The binder covers a patch of its target where a helical stretch, carrying acidic residues and a lysine, lies beside a loop and strands rich in hydrophobic side chains. The target is a type II toxin-antitoxin system RelE/ParE family toxin from the Parcubacteria group, possibly just one domain of it. The binder is an antibody Fv, numbered sequentially along each chain. All structures and binding outcomes here are computed, not measured.

Target: MNIIRTDDFESSFLKLPLEIQRLYSTQAKRFRENWRDPRLHIKKVRGLAHVFSFRITRRYRVLFYFQNAETAIFFDVDHRKDVYE

Starting design: VH: EVQLQESGPSLVKPSQTLSLTCSVTGDSISSGLWSWIRKFPGNKLEYMGYINDAGSTYYHPSLKSRISITRDTSKNQYYLQLNSVTTEDTATYYCARAILRYWGQGTSVTVSS VL: DIVLTQSPATLSVTPGDSVSLSCRASQSVIVLLHWYQQKSHESPRLLIKYAAIRLSGIPSRFSGSGSGTDFTLSINSVETEDFGMYFCQQTVSTLKTFGGGTKLEIK

Predicted complex (target, then binder):
């Protein structure tokens, strides 16, 4: 799976705690190898058509959509409480 | 709390350069997307561009030849420079952080002889 | 450029009415569409992000829906404080364009 990260994703990513940035790298590698890896905890995001999330930790997730069968677009990463507020 | 405040002249003569400052508190401008937006008479919004965490910029294609967005991370300020202004550049100018959750109060700029 | 077309341009209503504001994109923006309110003498205020996520502190009478090219902001039982301009914005592209706005005014 190819990953493209938007400018908004990059901005949000750099504001994350450094520990979360490091854990993201592990999860991003898993996503590239097999986006269906159960350790990602892929979910369809309720109320957001075509949007999925994968877990960095219980509190942080990446929001993405599939551009096509081979490419995913990462457009946000944040604390789970902030997504619903 | 993140706060943004625009400052600069309210009146600029045609052909001169418009220069504005955005002063930021509650967050560091060394990370994030820091934008300039303007609202024309008639309530039309235009996204002008941004400066990012790496100091790289993006500009609206119609402004690319006359716009510059810069920053001074030691002052926690970023700047708009718009060259060769005309009366069509008369607008309220805002600084804002992406996704435009935080906005400055806006500063009204008139371009007139 | 992704063009966002808002309709109607002006919407005249009585407080207590329920209304829907339309935003249509020239190409798919998925759900990377956001709604702002701007009252007189104020800066724009983000109401809804990602088509449907209401921000904290925004009254529950505001809701957003849609995906792809067709989006709606709904206000159930308009209050007097709701009059002003409403803008949509997309962030799927680097050039983060705005719609032309809908003015919500008292009838």
């Amino acid at each position: 799976m190819n990953i493209i990260r938007t400018d908004d994703f990059e901005s949000s990513f750099l504001k994350l705690p450094l520990e979360i940035q490091r854990l993201y790298s592990t999860q991003a590698k898993r996503f590239r190898e097999n986006w269906r890896d159960p350790r990602l905890h892929i979910k369809k995001v309720r109320g957001l058509a075509h949007v999925f999330s994968f877990r960095i930790t219980r509190r942080y997730r990446v929001l993405f959509y599939f551009q096509n069968a081979e490419t995913a677009i990462f457009f946000d990463v944040d604390h789970r409480k902030d997504v619903y507020e | 709390e993140v706060q943004l405040q625009e400052s600069g002249p309210s009146l600029v003569k045609p052909s001169q350069t418009l220069s504005l400052t955005c002063s930021v508190t509650g967050d560091s401008i060394s990370s994030g997307l820091w934008s300039w937006i303007r609202k024309f008479p008639g309530n039309k919004l235009e996204y002008m561009g941004y400066i990012n965490d790496a100091g790289s910029t993006y500009y609206h294609p119609s402004l690319k030849s006359r716009i510059s967005i810069t920053r001074d991370t030691s002052k926690n300020q970023y700047y708009l420079q718009l060259n060769s202004v005309t009366t069509e550049d008369t607008a309220t100018y805002y600084c804002a952080r992406a996704i435009l959750r935080y906005w400055g109060q806006g500063t009204s700029v008139t371009v007139s002889s | 450029d992704i063009v966002l077309t808002q309709s109607p341009a002006t919407l005249s209503v009585t407080p207590g009415d329920s209304v829907s504001l339309s935003c249509r994109a020239s190409q798919s923006v998925i759900v990377l569409l956001h709604w702002y309110q701007q009252k007189s003498h104020e800066s724009p205020r983000l109401l809804i992000k990602y088509a449907a996520i209401r921000l904290s502190g925004i009254p529950s009478r505001f809701s957003g829906s849609g995906s792809g090219t067709d989006f709606t902001l709904s206000i159930n039982s308009v209050e007097t404080e709701d009059f002003g301009m409403y803008f949509c914005q997309q962030t799927v592209s680097t050039l983060k364009t705005f719609g032309g706005g809908t003015k919500l005014e008292i009838k």

At the start, the heavy chain follows the target helix from Asp7 to Lys15, while the light chain covers target Leu48, Tyr65, Phe75 and Asp76 and reaches Asp8. Each trial is compared with the parent, the best design so far.

Trial 1. With serine in place of light Thr91 and phenylalanine in place of light Val92, is binding stronger or weaker?

Prediction: Stronger. In CDR-L3, valine only grazes target Tyr65, whereas phenylalanine rests against it. Serine, like threonine, hardly reaches target Asp8. Aromatic packing plausibly helps, though neither swap is tested alone. This design becomes the parent.

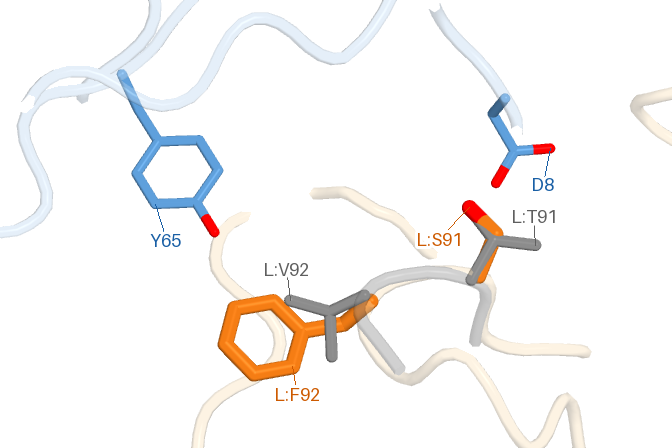
Light Phe92 and Ser91 with target Tyr65 and Asp8, showing old side chains in gray, new ones in orange and target residues in blue. Dashes in these pictures mark polar contacts in a single prediction; the text goes by what most predictions agree on, which may be fewer bonds.

Trial 2. Could glutamate in place of heavy Asp27, arginine in place of light Leu32 and aspartate in place of light Ser56 boost binding?

Prediction: No, they likely reduce it. Heavy 27 loses its salt bridge to target Lys15, light 32 leaves target Phe75 for Tyr65, and the binder shifts. Light 56 makes no lasting contact either way. Either lost anchor could be responsible. The parent stays.

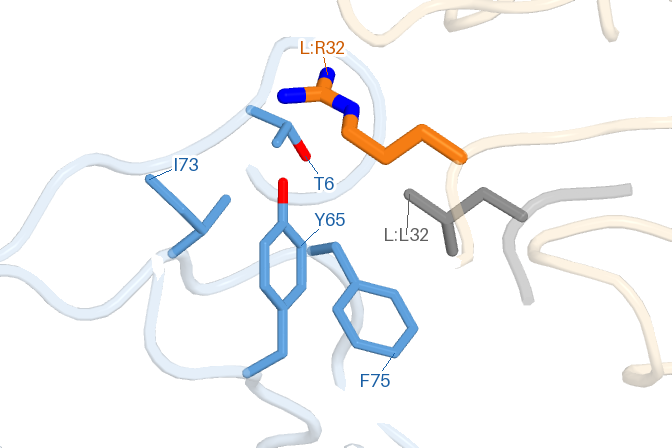
Arginine in place of light Leu32, with target Tyr65, Ile73 and Phe75.

Trial 3. Do tyrosine in place of heavy Leu33, asparagine in place of heavy Asp53 and leucine in place of heavy Ala98 leave binding intact?

Prediction: Yes, and they improve it. Tyr33 in CDR-H1 keeps target Asp7 and Ser11, trading Asp8 for Glu10 and Leu14. Leu98 in CDR-H3 meets target Asp7 and makes a backbone hydrogen bond to Ser11, where alanine had no lasting contact. Asn53 still lies against target Leu14. Fuller coverage of the helix probably explains the gain, and all three swaps enter the parent.

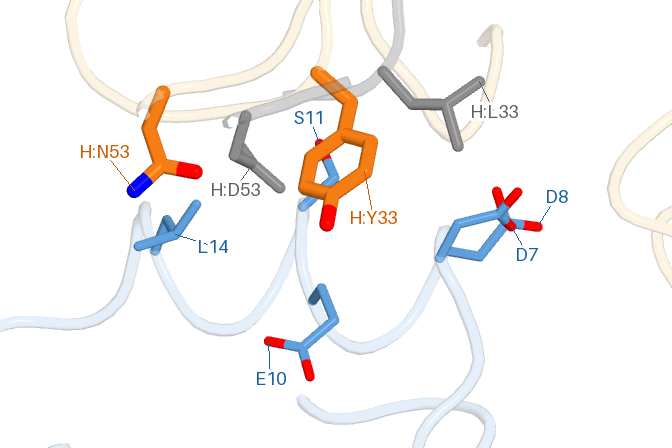
Heavy Tyr33 and Asn53 with target Asp7, Asp8, Glu10, Ser11 and Leu14.

Trial 4. If asparagine in place of heavy Tyr50, isoleucine in place of heavy Arg101 and lysine in place of light Arg54 were the only differences, would binding remain the same?

Prediction: Yes, roughly. Heavy 50 loosens its contact with target Asp7, and the other two positions stay off the target. A salt bridge gained between light Lys96 and target Asp8 may compensate. The parent is kept.

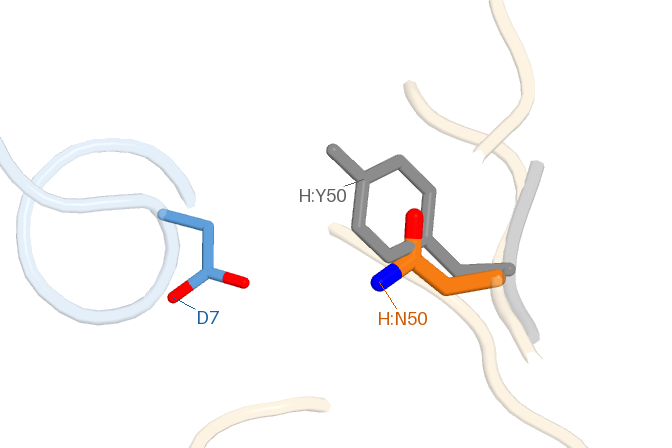
Asparagine in place of heavy Tyr50, with target Asp7.

Trial 5. Is a variant with valine in place of light Ile30 and aspartate in place of light Ile53 a stronger or weaker binder?

Prediction: Much weaker. Valine preserves the contact with target Tyr65, but aspartate in CDR-L2 scarcely reaches Leu48, which isoleucine covered. A charged group is probably a poor partner for that leucine. Both swaps are dropped.

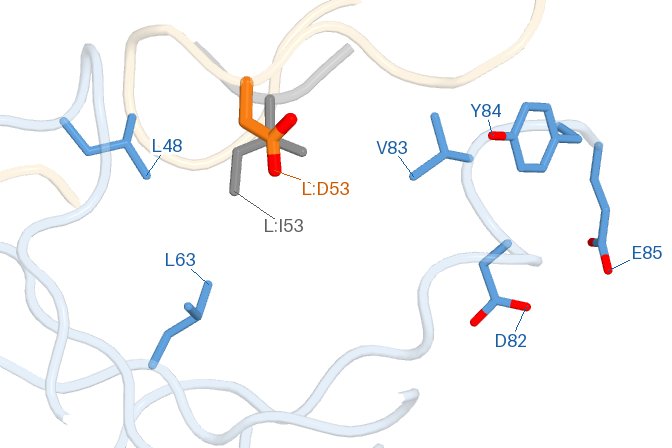
Aspartate in place of light Ile53, with target Leu48, Leu63 and Asp82 through Glu85.

Trial 6. Could lysine in place of light Tyr50 and threonine in place of light Leu55 raise affinity?

Prediction: No, it likely falls sharply. Lysine still touches target Phe75 and Asp76, and forms a salt bridge with the latter, but light Lys49 loses its own bridge there. Tyrosine's ring and its hydrogen bond to the Phe75 backbone are gone, and may matter more than charge pairing. Light 55 stays off the target. The parent stands.

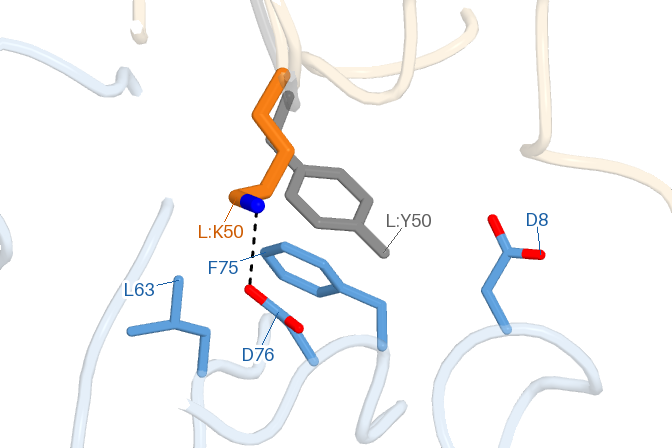
Lysine in place of light Tyr50, with target Leu63, Phe75 and Asp76.

Trial 7. Does binding stay intact with phenylalanine in place of both light Leu32 and light Leu55?

Prediction: No, it is badly impaired. Phe32 keeps target Phe75 and adds Tyr65, while light 55 remains out of contact. These contacts do not explain the loss. Neither swap is kept.

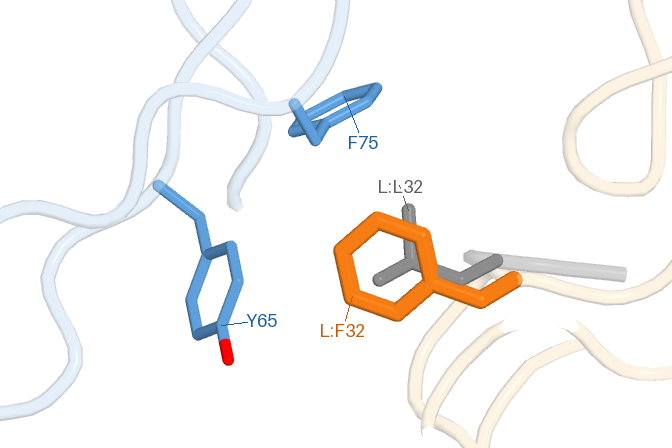
Phenylalanine in place of light Leu32, with target Tyr65 and Phe75.

Trial 8. With only valine in place of light Ile30 and tyrosine in place of light Leu55, would binding remain the same?

Prediction: Yes, about the same, so the parent stays. Valine again lies against target Tyr65, and light 55 has no steady partner. Tolerance here points to light Asp53 as the problem in trial 5, and casts suspicion on light Phe32 in trial 7.

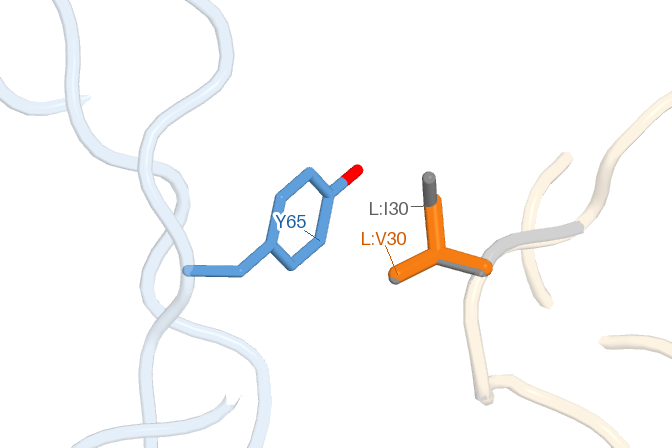
Valine in place of light Ile30, with target Tyr65.

Trial 9. Do lysine in place of heavy Ser31, glutamate in place of heavy Tyr50 and lysine in place of heavy Arg97 make binding stronger or weaker?

Prediction: Far weaker. Heavy 31 loses its hydrogen bonds to target Leu14 and Lys15, and heavy 50 leaves target Asp7, possibly repelled by like charge. Heavy 97 moves from beside target Lys15 into a salt bridge with Asp7, which apparently cannot offset the looser hold on the helix. The parent is unchanged.

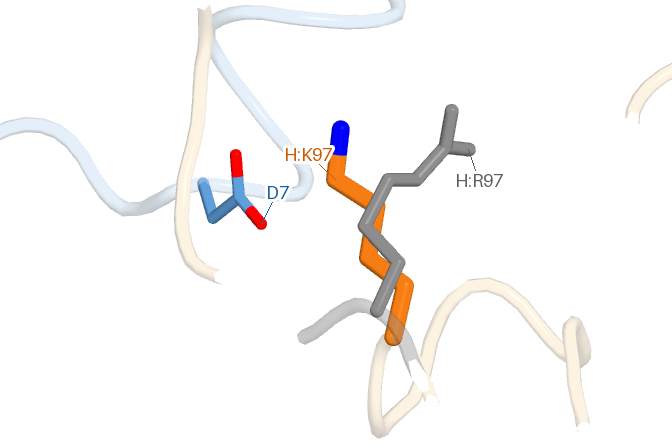
Lysine in place of heavy Arg97, with target Asp7 and the old binder laid onto the new pose.

Trial 10. Could arginine in place of heavy Ser28, isoleucine in place of heavy Leu98 and tryptophan in place of light Ser91 boost binding?

Prediction: No, they likely reduce it greatly. Backbone hydrogen bonds from heavy 28 to target Lys15 and from heavy 98 to Ser11 disappear, as does the packing of heavy 98 against Asp7. Tryptophan replaces a hydrogen bond to target Asp8 with bulk. Any of these could contribute, and none is kept.

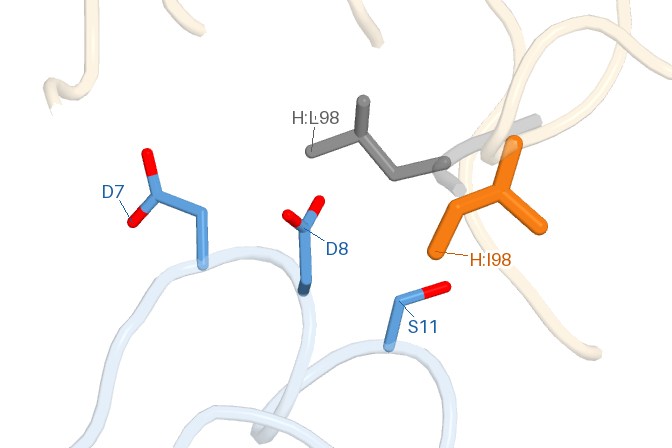
Isoleucine in place of heavy Leu98, with target Asp7, Asp8 and Ser11.

Trial 11. Do serine in place of heavy Ile99 and isoleucine in place of light Ser91 leave binding intact?

Prediction: Yes, essentially untouched. Heavy 99 stops packing against target Asp8, and light 91 loses its hydrogen bond to it. Those contacts seem dispensable, or are offset as light Ile30 and Val31 reach target His50 and Leu48. The parent remains.

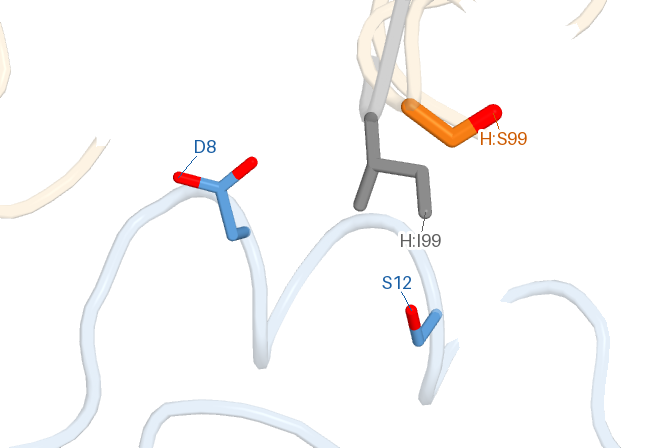
Serine in place of heavy Ile99, with target Asp8 and Ser12.

Trial 12. If tyrosine in place of heavy Ser31, arginine in place of heavy Ile99 and leucine in place of light Lys49 were the only changes, would binding hold level?

Prediction: No, it would decrease. Arginine keeps target Asp8, adds a hydrogen bond to Ser12 and takes over the Asp76 salt bridge from light 49, a framework position. Tyrosine stays on target Lys15 but loses serine's bond to the Leu14 backbone. The contacts reveal no clear culprit, and the swaps are discarded.

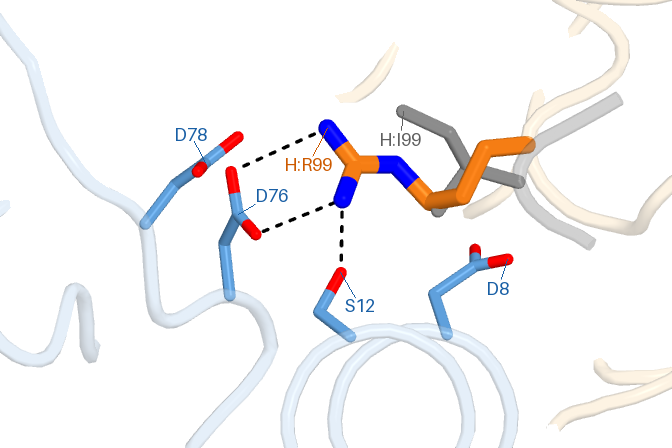
Arginine in place of heavy Ile99, with target Asp8, Ser12, Asp76 and Asp78.

Trial 13. With asparagine in place of heavy Asp27, serine in place of light Leu32 and leucine in place of light Phe92, is binding stronger or weaker?

Prediction: Weaker. Uncharged asparagine loses the salt bridge to target Lys15, and serine abandons target Phe75 to hydrogen-bond with Tyr65. Light 92 only brushes Tyr65, before and after. As in trial 2, the binder shifts when heavy 27 and light 32 change together, so their effects cannot be separated. The parent stays.

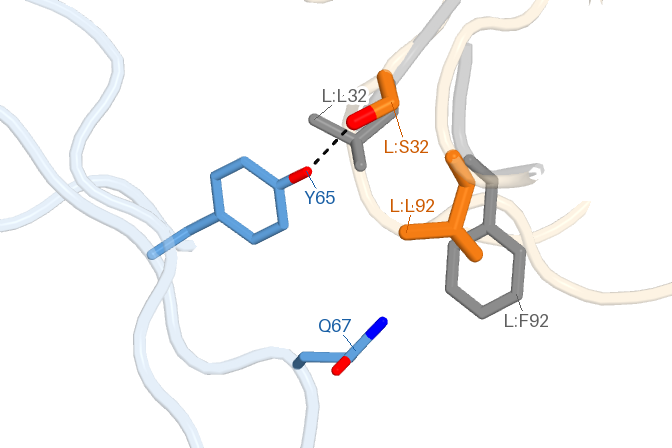
Light Ser32 and Leu92 with target Tyr65 and Gln67, the old binder laid onto the new pose.

Trial 14. Could tryptophan in place of heavy Leu98, threonine in place of light Ile53 and tryptophan in place of light Thr94 strengthen binding?

Prediction: No, it likely drops steeply. The variant has no reliable placement on the target, so its contacts cannot be read. In the parent, heavy 98 and light 94 both lie by target Asp7, where two tryptophans might crowd, and light 53 covers target Leu48. The swaps are set aside.

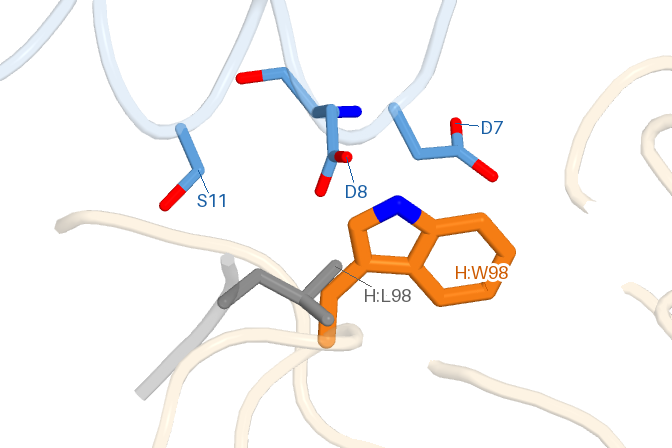
Tryptophan in place of heavy Leu98, with target Asp7, Asp8 and Ser11.

Trial 15. Do proline in place of heavy Ile99 and serine in place of light Thr94 preserve binding?

Prediction: Yes, and they improve it. Proline keeps the contact with target Asp8 and may stiffen CDR-H3. Serine hydrogen-bonds to target Asp7, which threonine only grazed. Light Tyr50 also gains Leu48 and a hydrogen bond to Asp76 on the target. Either swap could be helping, and both enter the parent.

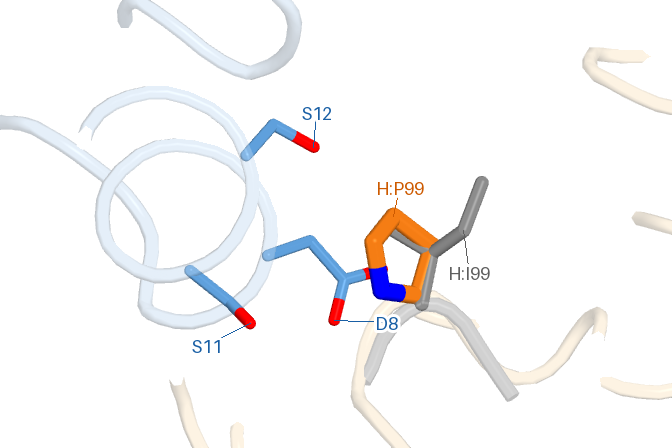
Proline in place of heavy Ile99, with target Asp8, Ser11 and Ser12.

Trial 16. With alanine in place of heavy Gly32 and glycine in place of light Ile30, would binding remain the same?

Prediction: Yes, approximately. Heavy 32 skims the target helix either way. Light 30 gives up packing against target His50 and Tyr65, suggesting that this side chain contributes little. The parent is retained.

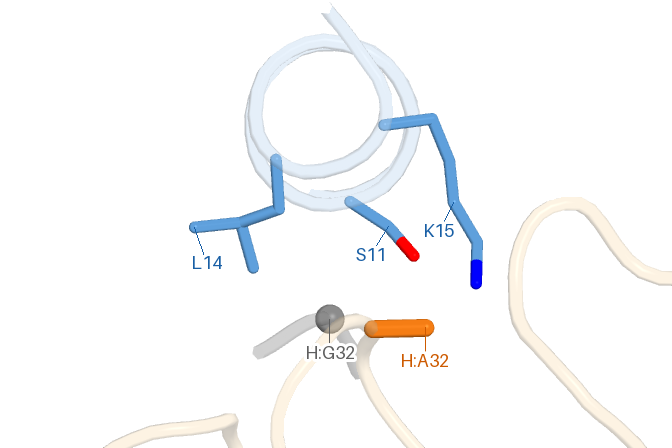
Alanine in place of heavy Gly32, with target Ser11, Leu14 and Lys15.

The best design combines the swaps of trials 1, 3 and 15. It is predicted to bind far better than the start, with a confidently modelled interface.

Final design: VH: EVQLQESGPSLVKPSQTLSLTCSVTGDSISSGYWSWIRKFPGNKLEYMGYINNAGSTYYHPSLKSRISITRDTSKNQYYLQLNSVTTEDTATYYCARLPLRYWGQGTSVTVSS VL: DIVLTQSPATLSVTPGDSVSLSCRASQSVIVLLHWYQQKSHESPRLLIKYAAIRLSGIPSRFSGSGSGTDFTLSINSVETEDFGMYFCQQSFSSLKTFGGGTKLEIK

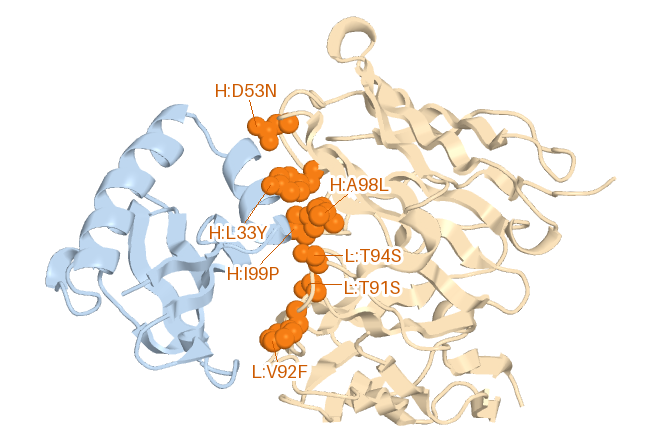
The final complex, with the target pale blue, the binder pale orange and side chains that differ from the start as orange spheres.

Along the target helix, the predictions favor broad coverage by heavy Tyr33 and Leu98, with heavy Pro99 against Asp8. They favor aspartate at heavy 27 and small serines at heavy 28 and 31 around target Lys15, while light Ser94 and Lys96 supply polar partners for target Asp7 and Asp8. On the hydrophobic side, they favor light Leu32 against target Phe75, light Tyr50 across Leu48, Phe75 and Asp76, light Ile53 against Leu48, and light Phe92 against Tyr65. Light 30 appears forgiving.

Because the swaps come in groups, these preferences are inferences. The predictions argue against a charge at light 53, long side chains at heavy 28 or 31, and replacing the leucines at light 32 or heavy 98. They also discourage giving up packing or backbone hydrogen bonds for a new salt bridge.